A nanobody against the chaperone IbpA

The surface this nanobody covers on IbpA, an HSP20-family chaperone from Tenuibacillus multivorans, consists of exposed strand edges and neighboring loops, with hydrophobic side chains set among polar and charged ones. CDR3 runs along the strands, while CDR1, CDR2 and part of the framework meet the loops. All structures here are computed, and so is every verdict on whether binding rises, falls or holds.

Target: MELINDFFQSKHHQSLMHNIDQIFQPNQKIIPIDISENRSFFIITATLAGIPKENINLELMGDQLIININHKNNPYEKRKVDLPSYVTPNGMKARHRDGILQIKFPKIKGESIEIN

Starting nanobody: QVQLQESGGGLVAAGGSLRLSCAASGNISSIYSMGWYRQAPGKERELVASIRSSGGTNYADSVKGRFTISRDNAKNTVYLAMASLKPEDTAVYYCAALDASVGVRIPIDGEPEYYWGQGTQVTVSS

The predicted pose of the binder on its target:
């Protein structure tokens, strides 16, 4: 019967769509980051074992650094890190080595001198 | 597209002063950070000073106390006041801008894409 086959096909498609949703929207992990400072730098460190650097996307948006991991077997939630007012993106560096992502921002003076 | 135009360079005696200007124009909705870089002959380009839209500043150690960066947000213009100039300050000074209003990709083991001015020569005679 044509309607029964359509129902069975629709039920099978719904089950497949559920499995696809679990693959694309799984329980996402939180990117583990550690924030540290020295006199010269504000440092963000993320331990991302097994994640190649080509799967790590870094984006600077306003006063936020955005870390996104595009890896099918390790679904991380996008991580947004607020940058303090005492750092500058000029001279920032990001490196990835041995599963460790390190992002350094130079620190600036605690106050600015305005000439108008 | 963002265009940067420097002005205010020239020849000055040691101990003298100059004020550089960098005006940003074009499709600029919000420039996140602006700065001055310099390059002497045979040397790498180096950061001299930067200023964020929020007003925070950063200076190279070699110019601290002598140079002051400031900006006029209404004009999208950045200034570098240079005092107590030394012959080693002789270089082409470049304005640079980072527009992060729409997201700037940060390459791992690389540098963000800056907008650059054409440069202005500063020559300090002894």
């Amino acid at each position: 019967m044509e309607l029964i086959n359509d129902f069975f096909q629709s039920k099978h498609h719904q089950s497949l769509m559920h499995n696809i949703d679990q693959i694309f929207q799984p329980n996402q992990k939180i990117i583990p980051i550690d924030i540290s400072e020295n006199r010269s730098f504000f440092i963000i460190t993320a331990t991302l074992a097994g994640i190649p650097k080509e799967n790590i996307n870094l984006e600077l948006m306003g006063d936020q650094l955005i870390i996104n991991i595009n890896h099918k077997n390790n679904p991380y939630e996008k991580r947004k890190v607020d940058l303090p007012s005492y750092v500058t993106p000029n001279g920032m560096k990001a490196r990835h080595r041995d599963g460790i992502l390190q992002i350094k921002f130079p620190k600036i003076k605690g106050e600015s001198i305005e000439i108008n | 597209q963002v265009q940067l135009q420097e002005s205010g360079g020239g020849l000055v005696a040691a101990g003298g002063s100059l004020r550089l200007s960098c005006a940003a124009s074009g499709n600029i909705s919000s420039i996140y950070s602006m700065g001055w870089y310099r390059q002497a002959p045979g040397k790498e380009r180096e950061l001299v000073a930067s200023i964020r839209s929020s007003g925070g500043t950063n200076y190279a150690d070699s110019v601290k106390g002598r140079f002051t960066i400031s900006r006029d947000n209404a004009k999208n213009t950045v200034y570098l006041a240079m005092a107590s100039l030394k012959p080693e300050d002789t270089a082409v000074y470049y304005c640079a801008a980072l527009d992060a209003s729409v997201g700037v990709r940060i390459p791992i083991d690389g540098e963000p894409e800056y907008y650059w001015g054409q440069g202005t020569q500063v020559t300090v005679s002894s």

Residues are numbered sequentially along each chain, not by an antibody scheme. Each round makes a substitution in the reference, which is the best design so far.

1. What does S54D do in CDR2, where the binder's Ser54 has no persistent contact with the target? The predicted effect is positive, and this variant becomes the reference. Asp54 makes no lasting contact either. Elsewhere, binder Leu98 now meets target Leu60, while binder Arg52 loses its salt bridge to target Asp63. The new charge may act indirectly, but these contacts do not explain the gain.

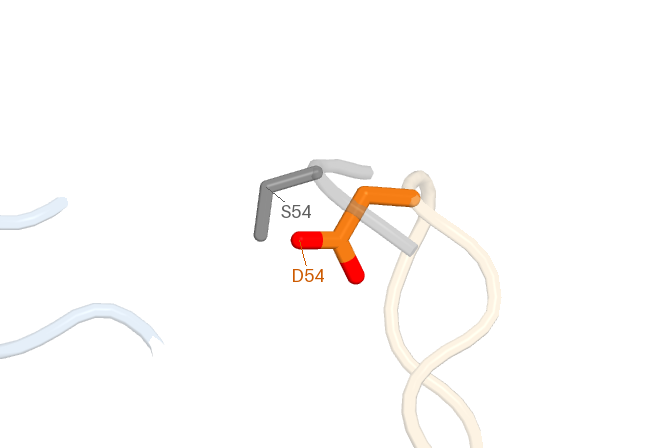
S54D, with no target residue near enough to draw; close-ups show the old side chain in gray, the new in orange and target residues in blue. The close-ups each come from a single predicted structure, whose polar contacts are dashed; the text goes by what most predictions agree on, which may be fewer bonds.

2. The binder's Ile106, in CDR3, pairs its backbone with target Leu58 and rests against target Leu58, Leu60 and Met92. What follows from I106D? The predicted effect is strongly negative, so the reference stays. The variant cannot be placed on the target with confidence. Aspartate probably removes a hydrophobic anchor and puts a charge where nothing can compensate for its lost water.

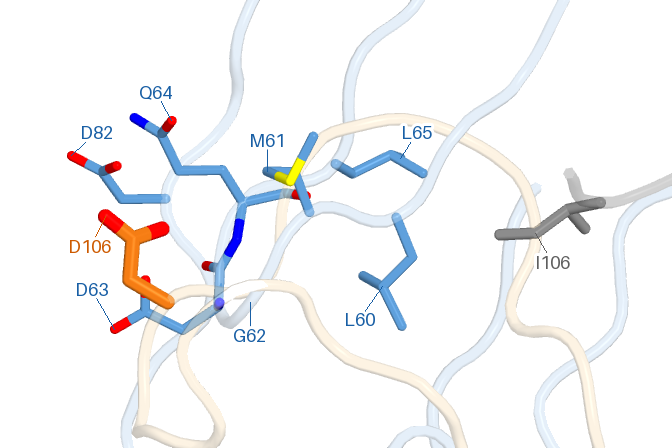
I106D superimposed on the reference pose, with target residues including Leu60, Met61 and Leu65.

3. How does G55L fare, given that the binder's Gly55 in CDR2 makes no regular contact? The predicted effect is neutral, and the substitution is not kept. Leu55 also finds no stable partner, although binder Lys64 now touches target Lys109. A hydrophobic side chain presumably adds little unless it has a surface to cover.

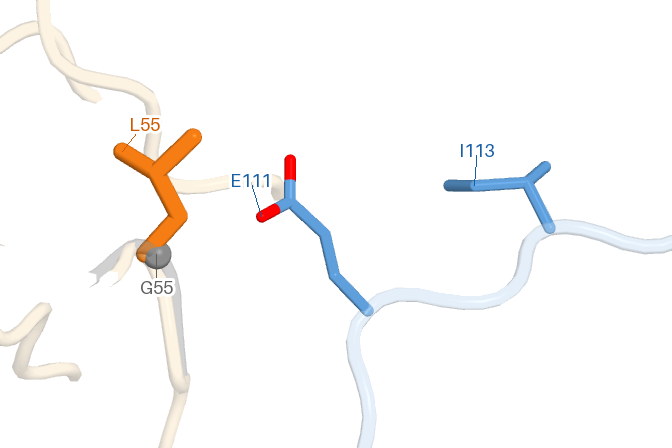
G55L with target Glu111 and Ile113.

4. At the end of CDR1, the binder's Gly35 only grazes target Asn90. What happens with G35K? Here the predicted effect is large and negative, and the variant is dropped. No reliable binding arrangement emerges. A long, charged side chain likely crowds the target loop around Asn90 or disturbs the nanobody's own packing.

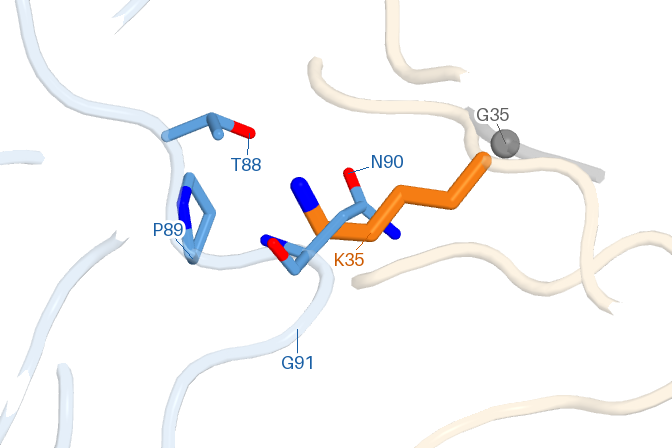
G35K overlaid on the reference pose, beside target Thr88, Pro89, Asn90 and Gly91.

5. The binder's Arg52, in CDR2, now hydrogen-bonds to the backbone of target Ser85 and Val87 and lies against target Ser85 and Ile108. What does R52K bring? Its predicted effect is positive, making S54D/R52K the reference. Lys52 keeps those hydrogen bonds and the contact with target Ile108, and leans on target Thr88 in place of Ser85. The slimmer lysine may fit this loop more easily, even though binder Tyr37 and Ser50 lose hydrogen bonds to the target.

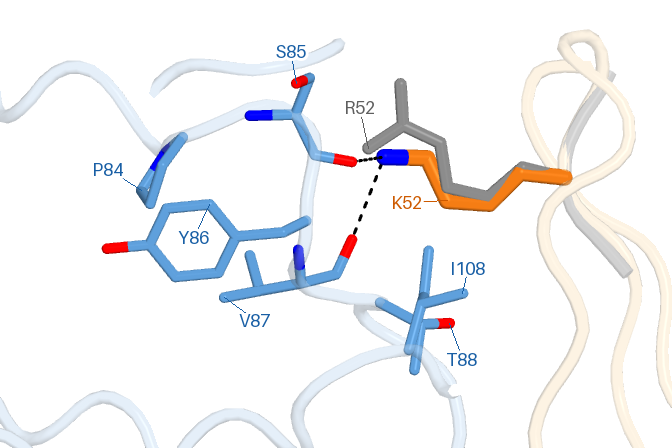
R52K with target Pro84 through Thr88 and Ile108.

6. What comes of G103P in CDR3, where the binder's Gly103 brushes target Glu59, Leu60 and Met61? The predicted effect is positive, and the reference becomes S54D/R52K/G103P. The proline ring sits against target Glu59 and Met61, and binder Ile106 also reaches Glu59. Besides adding contact, proline may stiffen the loop just before the segment that pairs with the target's strand.

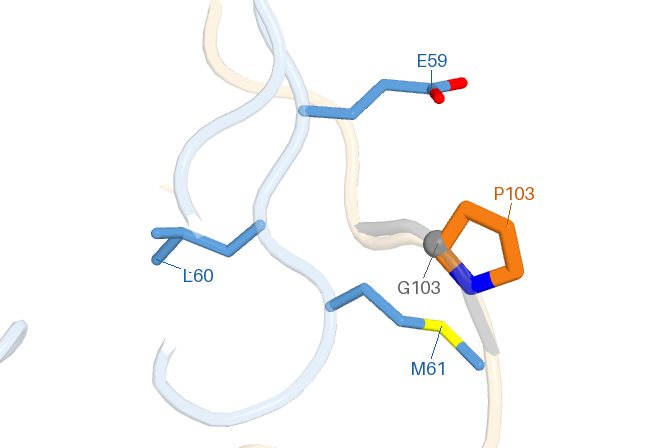
G103P with target Glu59, Leu60 and Met61.

7. The binder's Tyr114, in CDR3, hydrogen-bonds to the backbone of target Pro89. How does Y114R compare? The substitution has a negative predicted effect and is discarded. Arg114 only skims target Pro89 and Asn90, and a new hydrogen bond from binder Tyr32 to target Asp63 does not compensate. The rigid tyrosine ring probably positions a donor better than a flexible arginine can.

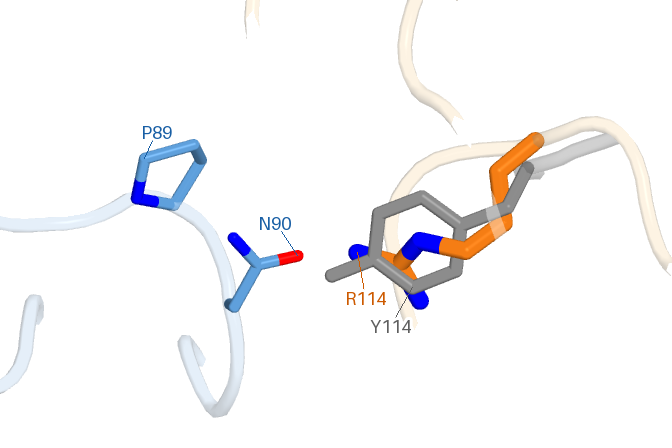
Y114R near target Pro89 and Asn90, with the reference binder laid onto the variant's pose.

8. What is the result of G56A, when the binder's Gly56 in CDR2 has only a glancing contact with target Ile108? The predicted effect is negligible, leaving the reference unchanged. Ala56 settles against that isoleucine, and binder Lys64 is no longer close to the like charge of target Lys109. Both changes look favorable but are apparently too small to matter.

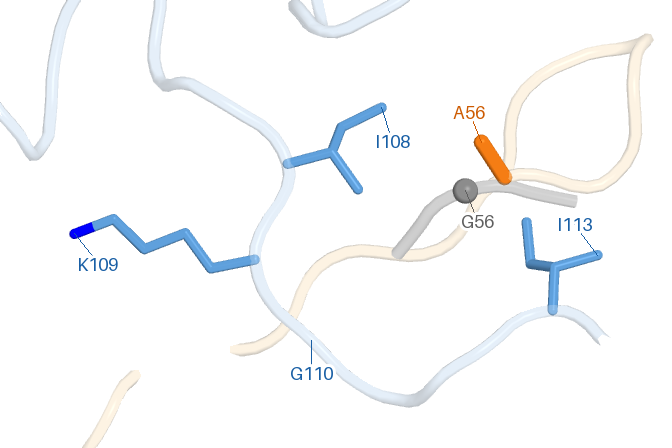
G56A with target Ile108, Lys109, Gly110 and Ile113.

9. In CDR3, the binder's Ala100 lightly touches target Met61 and Gly62. What does A100R change? On balance the predicted effect is neutral, and alanine stays. Arg100 forms a salt bridge with target Asp63, and binder tyrosines gain backbone hydrogen bonds. However, binder Tyr32, Pro103 and Pro112 lose packing against target Asp63, Glu59 and Leu60, respectively. The gains and losses may cancel.

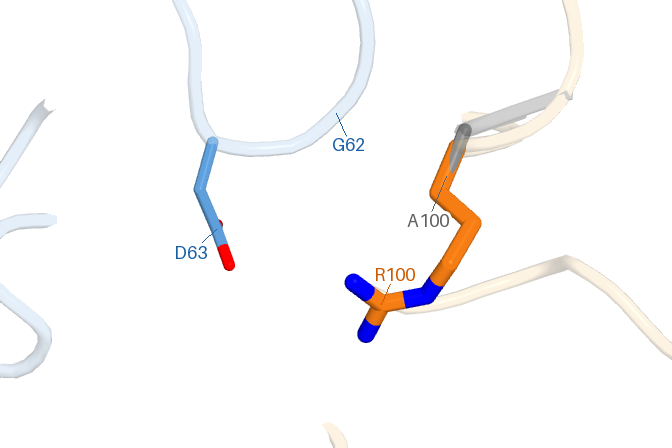
A100R with target Gly62 and Asp63.

10. The binder's Lys52 bonds to the backbone of target Ser85 and Val87 and contacts target Thr88 and Ile108. Where does K52S lead? The predicted effect is about nil, and lysine is retained. Ser52 keeps only a faint contact with target Ile108, while binder Tyr32 and Tyr37 gain hydrogen bonds to the backbone of target Gly62 and Gly91. Lysine's own hydrogen bonds therefore seem dispensable.

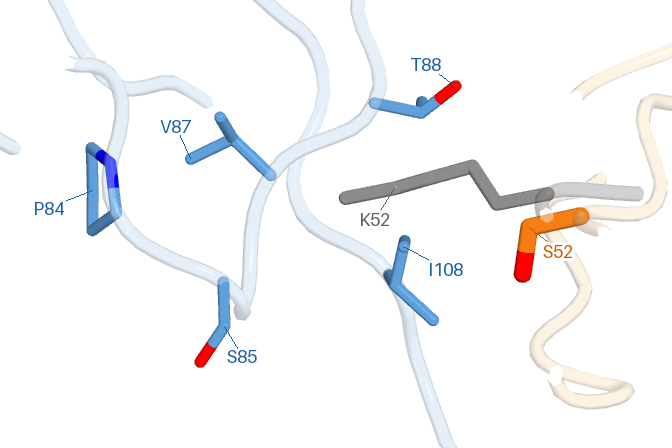
K52S with target Pro84, Ser85, Val87, Thr88 and Ile108.

11. How does T57V play out in CDR2, where the binder's Thr57 pairs backbone to backbone with target Lys109? The predicted effect is neutral, so the reference stands. Val57 extends the pairing to target Gly110 and lies along target Gly110, Glu111 and Ser112, while binder Asn58 leaves target Thr88. The similarly shaped valine preserves the backbone bond, and its extra contacts with the target's tail seem worth little.

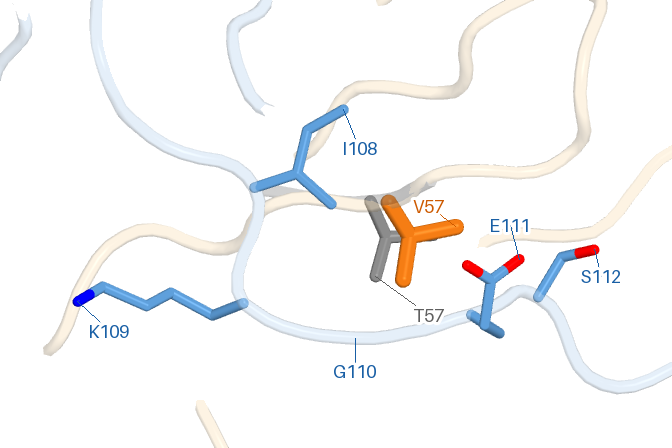
T57V with target Ile108 through Ser112.

12. The binder's Glu111, in CDR3, forms a salt bridge with target Lys93. What does E111D do? No appreciable effect is predicted, and glutamate remains. The shorter Asp111 loses the bridge, while binder Tyr32, Tyr37 and Asn58 gain hydrogen bonds to the target's backbone. Either these offset the loss or the bridge contributes little.

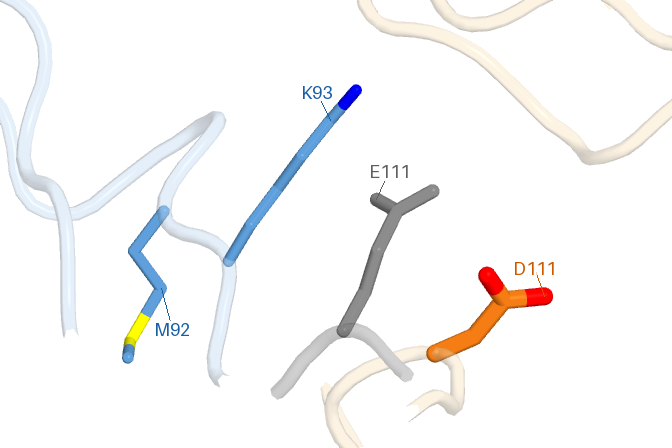
E111D with target Met92 and Lys93.

13. What about G56S, at the binder glycine that just reaches target Ile108? The predicted effect is neutral, and the substitution is set aside. Ser56 rests on that isoleucine much as alanine did. The position seems to accept a small side chain, polar or not, without profiting from it.

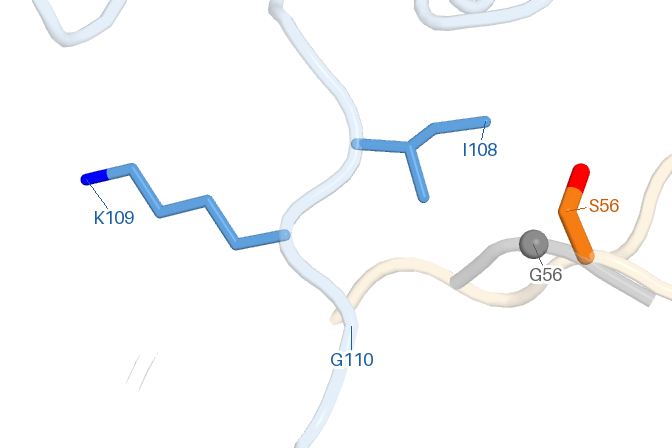
G56S with target Ile108, Lys109 and Gly110.

14. What does K52L make of the binder's Lys52, with its hydrogen bonds to target Ser85 and Val87 and its contacts with target Thr88 and Ile108? The predicted effect is negative, so lysine is kept. Leu52 retains the packing but not the hydrogen bonds. Since serine loses them without penalty, their absence cannot be the whole explanation. Leucine's nonpolar bulk may shield the target's backbone oxygens from water while offering them no partner.

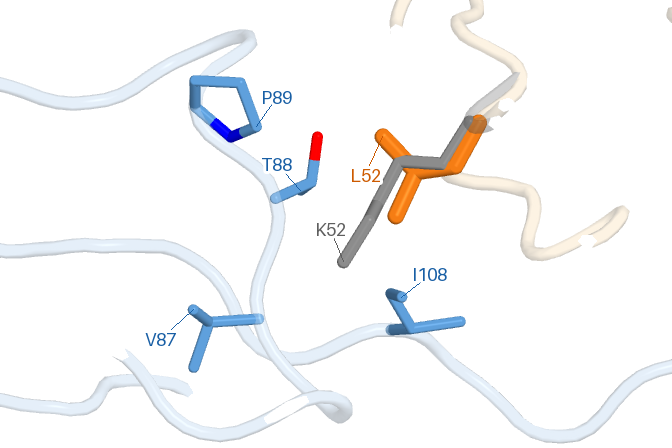
K52L near target Val87, Thr88, Pro89 and Ile108, with the reference binder fitted to the variant's pose.

15. In CDR3, the binder's Gly110 skirts target Met92, Lys93, Ala94 and Arg95. What follows from G110V? A large negative effect is predicted, and the reference is unchanged. Val110 has no lasting target contact. Binder Pro103 and Ile106 lose target Glu59, and binder Pro112 loses target Leu60, but similar losses occur in neutral rounds. Valine, which branches right next to the backbone, may strain the loop in a way the contacts do not reveal.

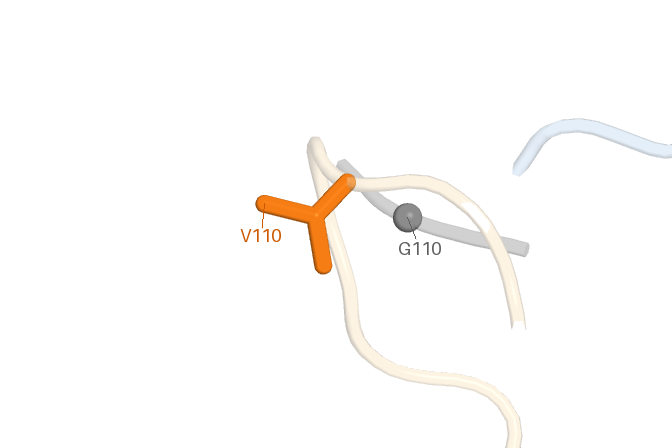
G110V, with no target residue close enough to show.

16. How does S101M fare in CDR3, where the binder's Ser101 grazes target Met61? Its predicted effect is neutral, and it is not carried forward. Met101 makes the same marginal contact. The longer side chain probably stays mostly in solvent, adding no useful hydrophobic packing.

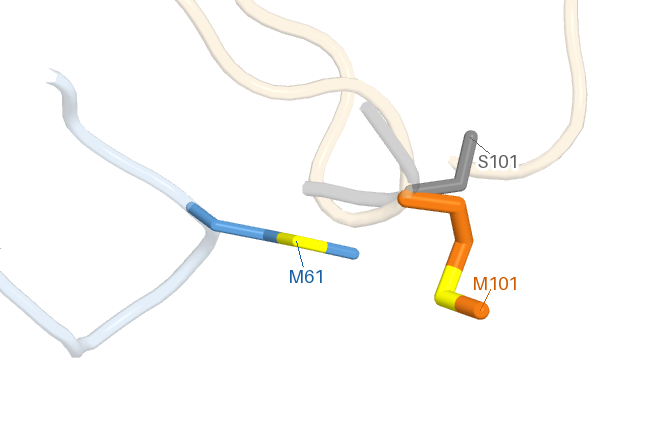
S101M with target Met61.

17. The binder's Ser50, in CDR2, sits against target Asn90. What does S50T yield? The predicted effect is close to zero, so serine stays. Thr50 keeps that contact and hydrogen-bonds to target Thr88, but binder Ser33 and Leu47 lose their hold on target Asn90. The added methyl group may simply redistribute contacts around this loop.

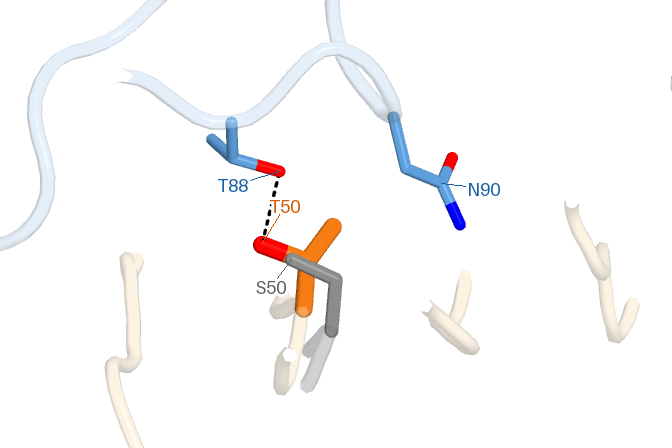
S50T with target Thr88 and Asn90.

18. What happens with G110M, at the binder glycine that passes lightly over target Met92 through Arg95? The predicted effect is neutral, and glycine is retained. Like valine, Met110 finds no consistent partner on the target. Methionine is larger but unbranched, which suggests that valine's penalty comes from its shape near the backbone and not its size.

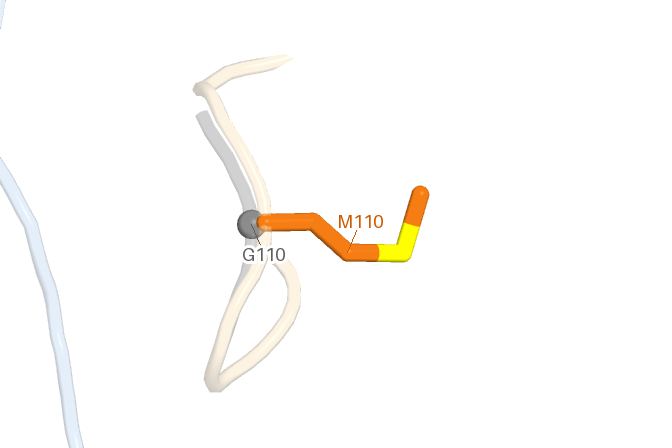
G110M, with no target residue within drawing range.

The best design overall is S54D/R52K/G103P. Its predicted binding is far better than that of the starting nanobody, and its interface is modelled with confidence.

Final nanobody: QVQLQESGGGLVAAGGSLRLSCAASGNISSIYSMGWYRQAPGKERELVASIKSDGGTNYADSVKGRFTISRDNAKNTVYLAMASLKPEDTAVYYCAALDASVPVRIPIDGEPEYYWGQGTQVTVSS

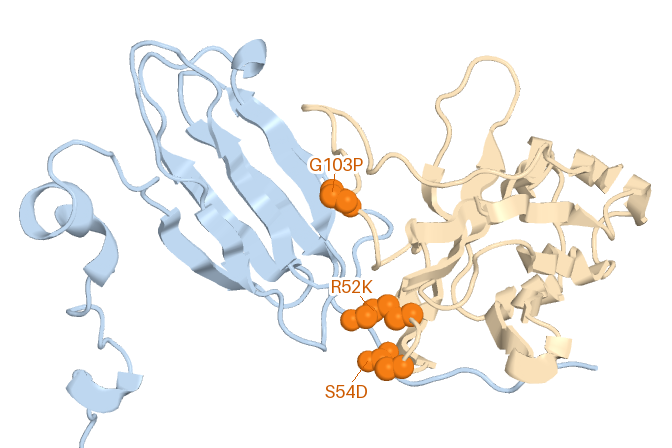
The whole final complex, with the target in pale blue, the binder in pale orange and the side chains that differ from the start as orange spheres.

Along the target's strands, the predictions favor a CDR3 that combines backbone pairing with hydrophobic cover. Binder Val104, Ile106 and Asp109 pair with the backbone of target Leu60, Leu58 and Ala94, respectively. Position 106 appears to need a hydrophobic side chain over target Leu58, Leu60 and Met92, and proline at 103 suits target Glu59 and Met61. Binder Ile108 and Pro112 add packing, and binder Asp109 forms salt bridges with target Lys53, Arg95 and Arg97, though these binder positions were not varied.

At the target loop from Ser85 to Asn90, the predictions favor a binder with lysine or serine at 52, a small hydroxyl-bearing residue at 50, glycine at 35 and tyrosine at 114. Aspartate at 54 helps without lasting contact. They disfavor a charge at binder position 35 or 106, at least as lysine and aspartate respectively, along with leucine at 52, valine at 110 and arginine at 114. Extra contacts or bulk at binder positions 55, 56, 57, 100 and 101 are tolerated but bring no predicted gain.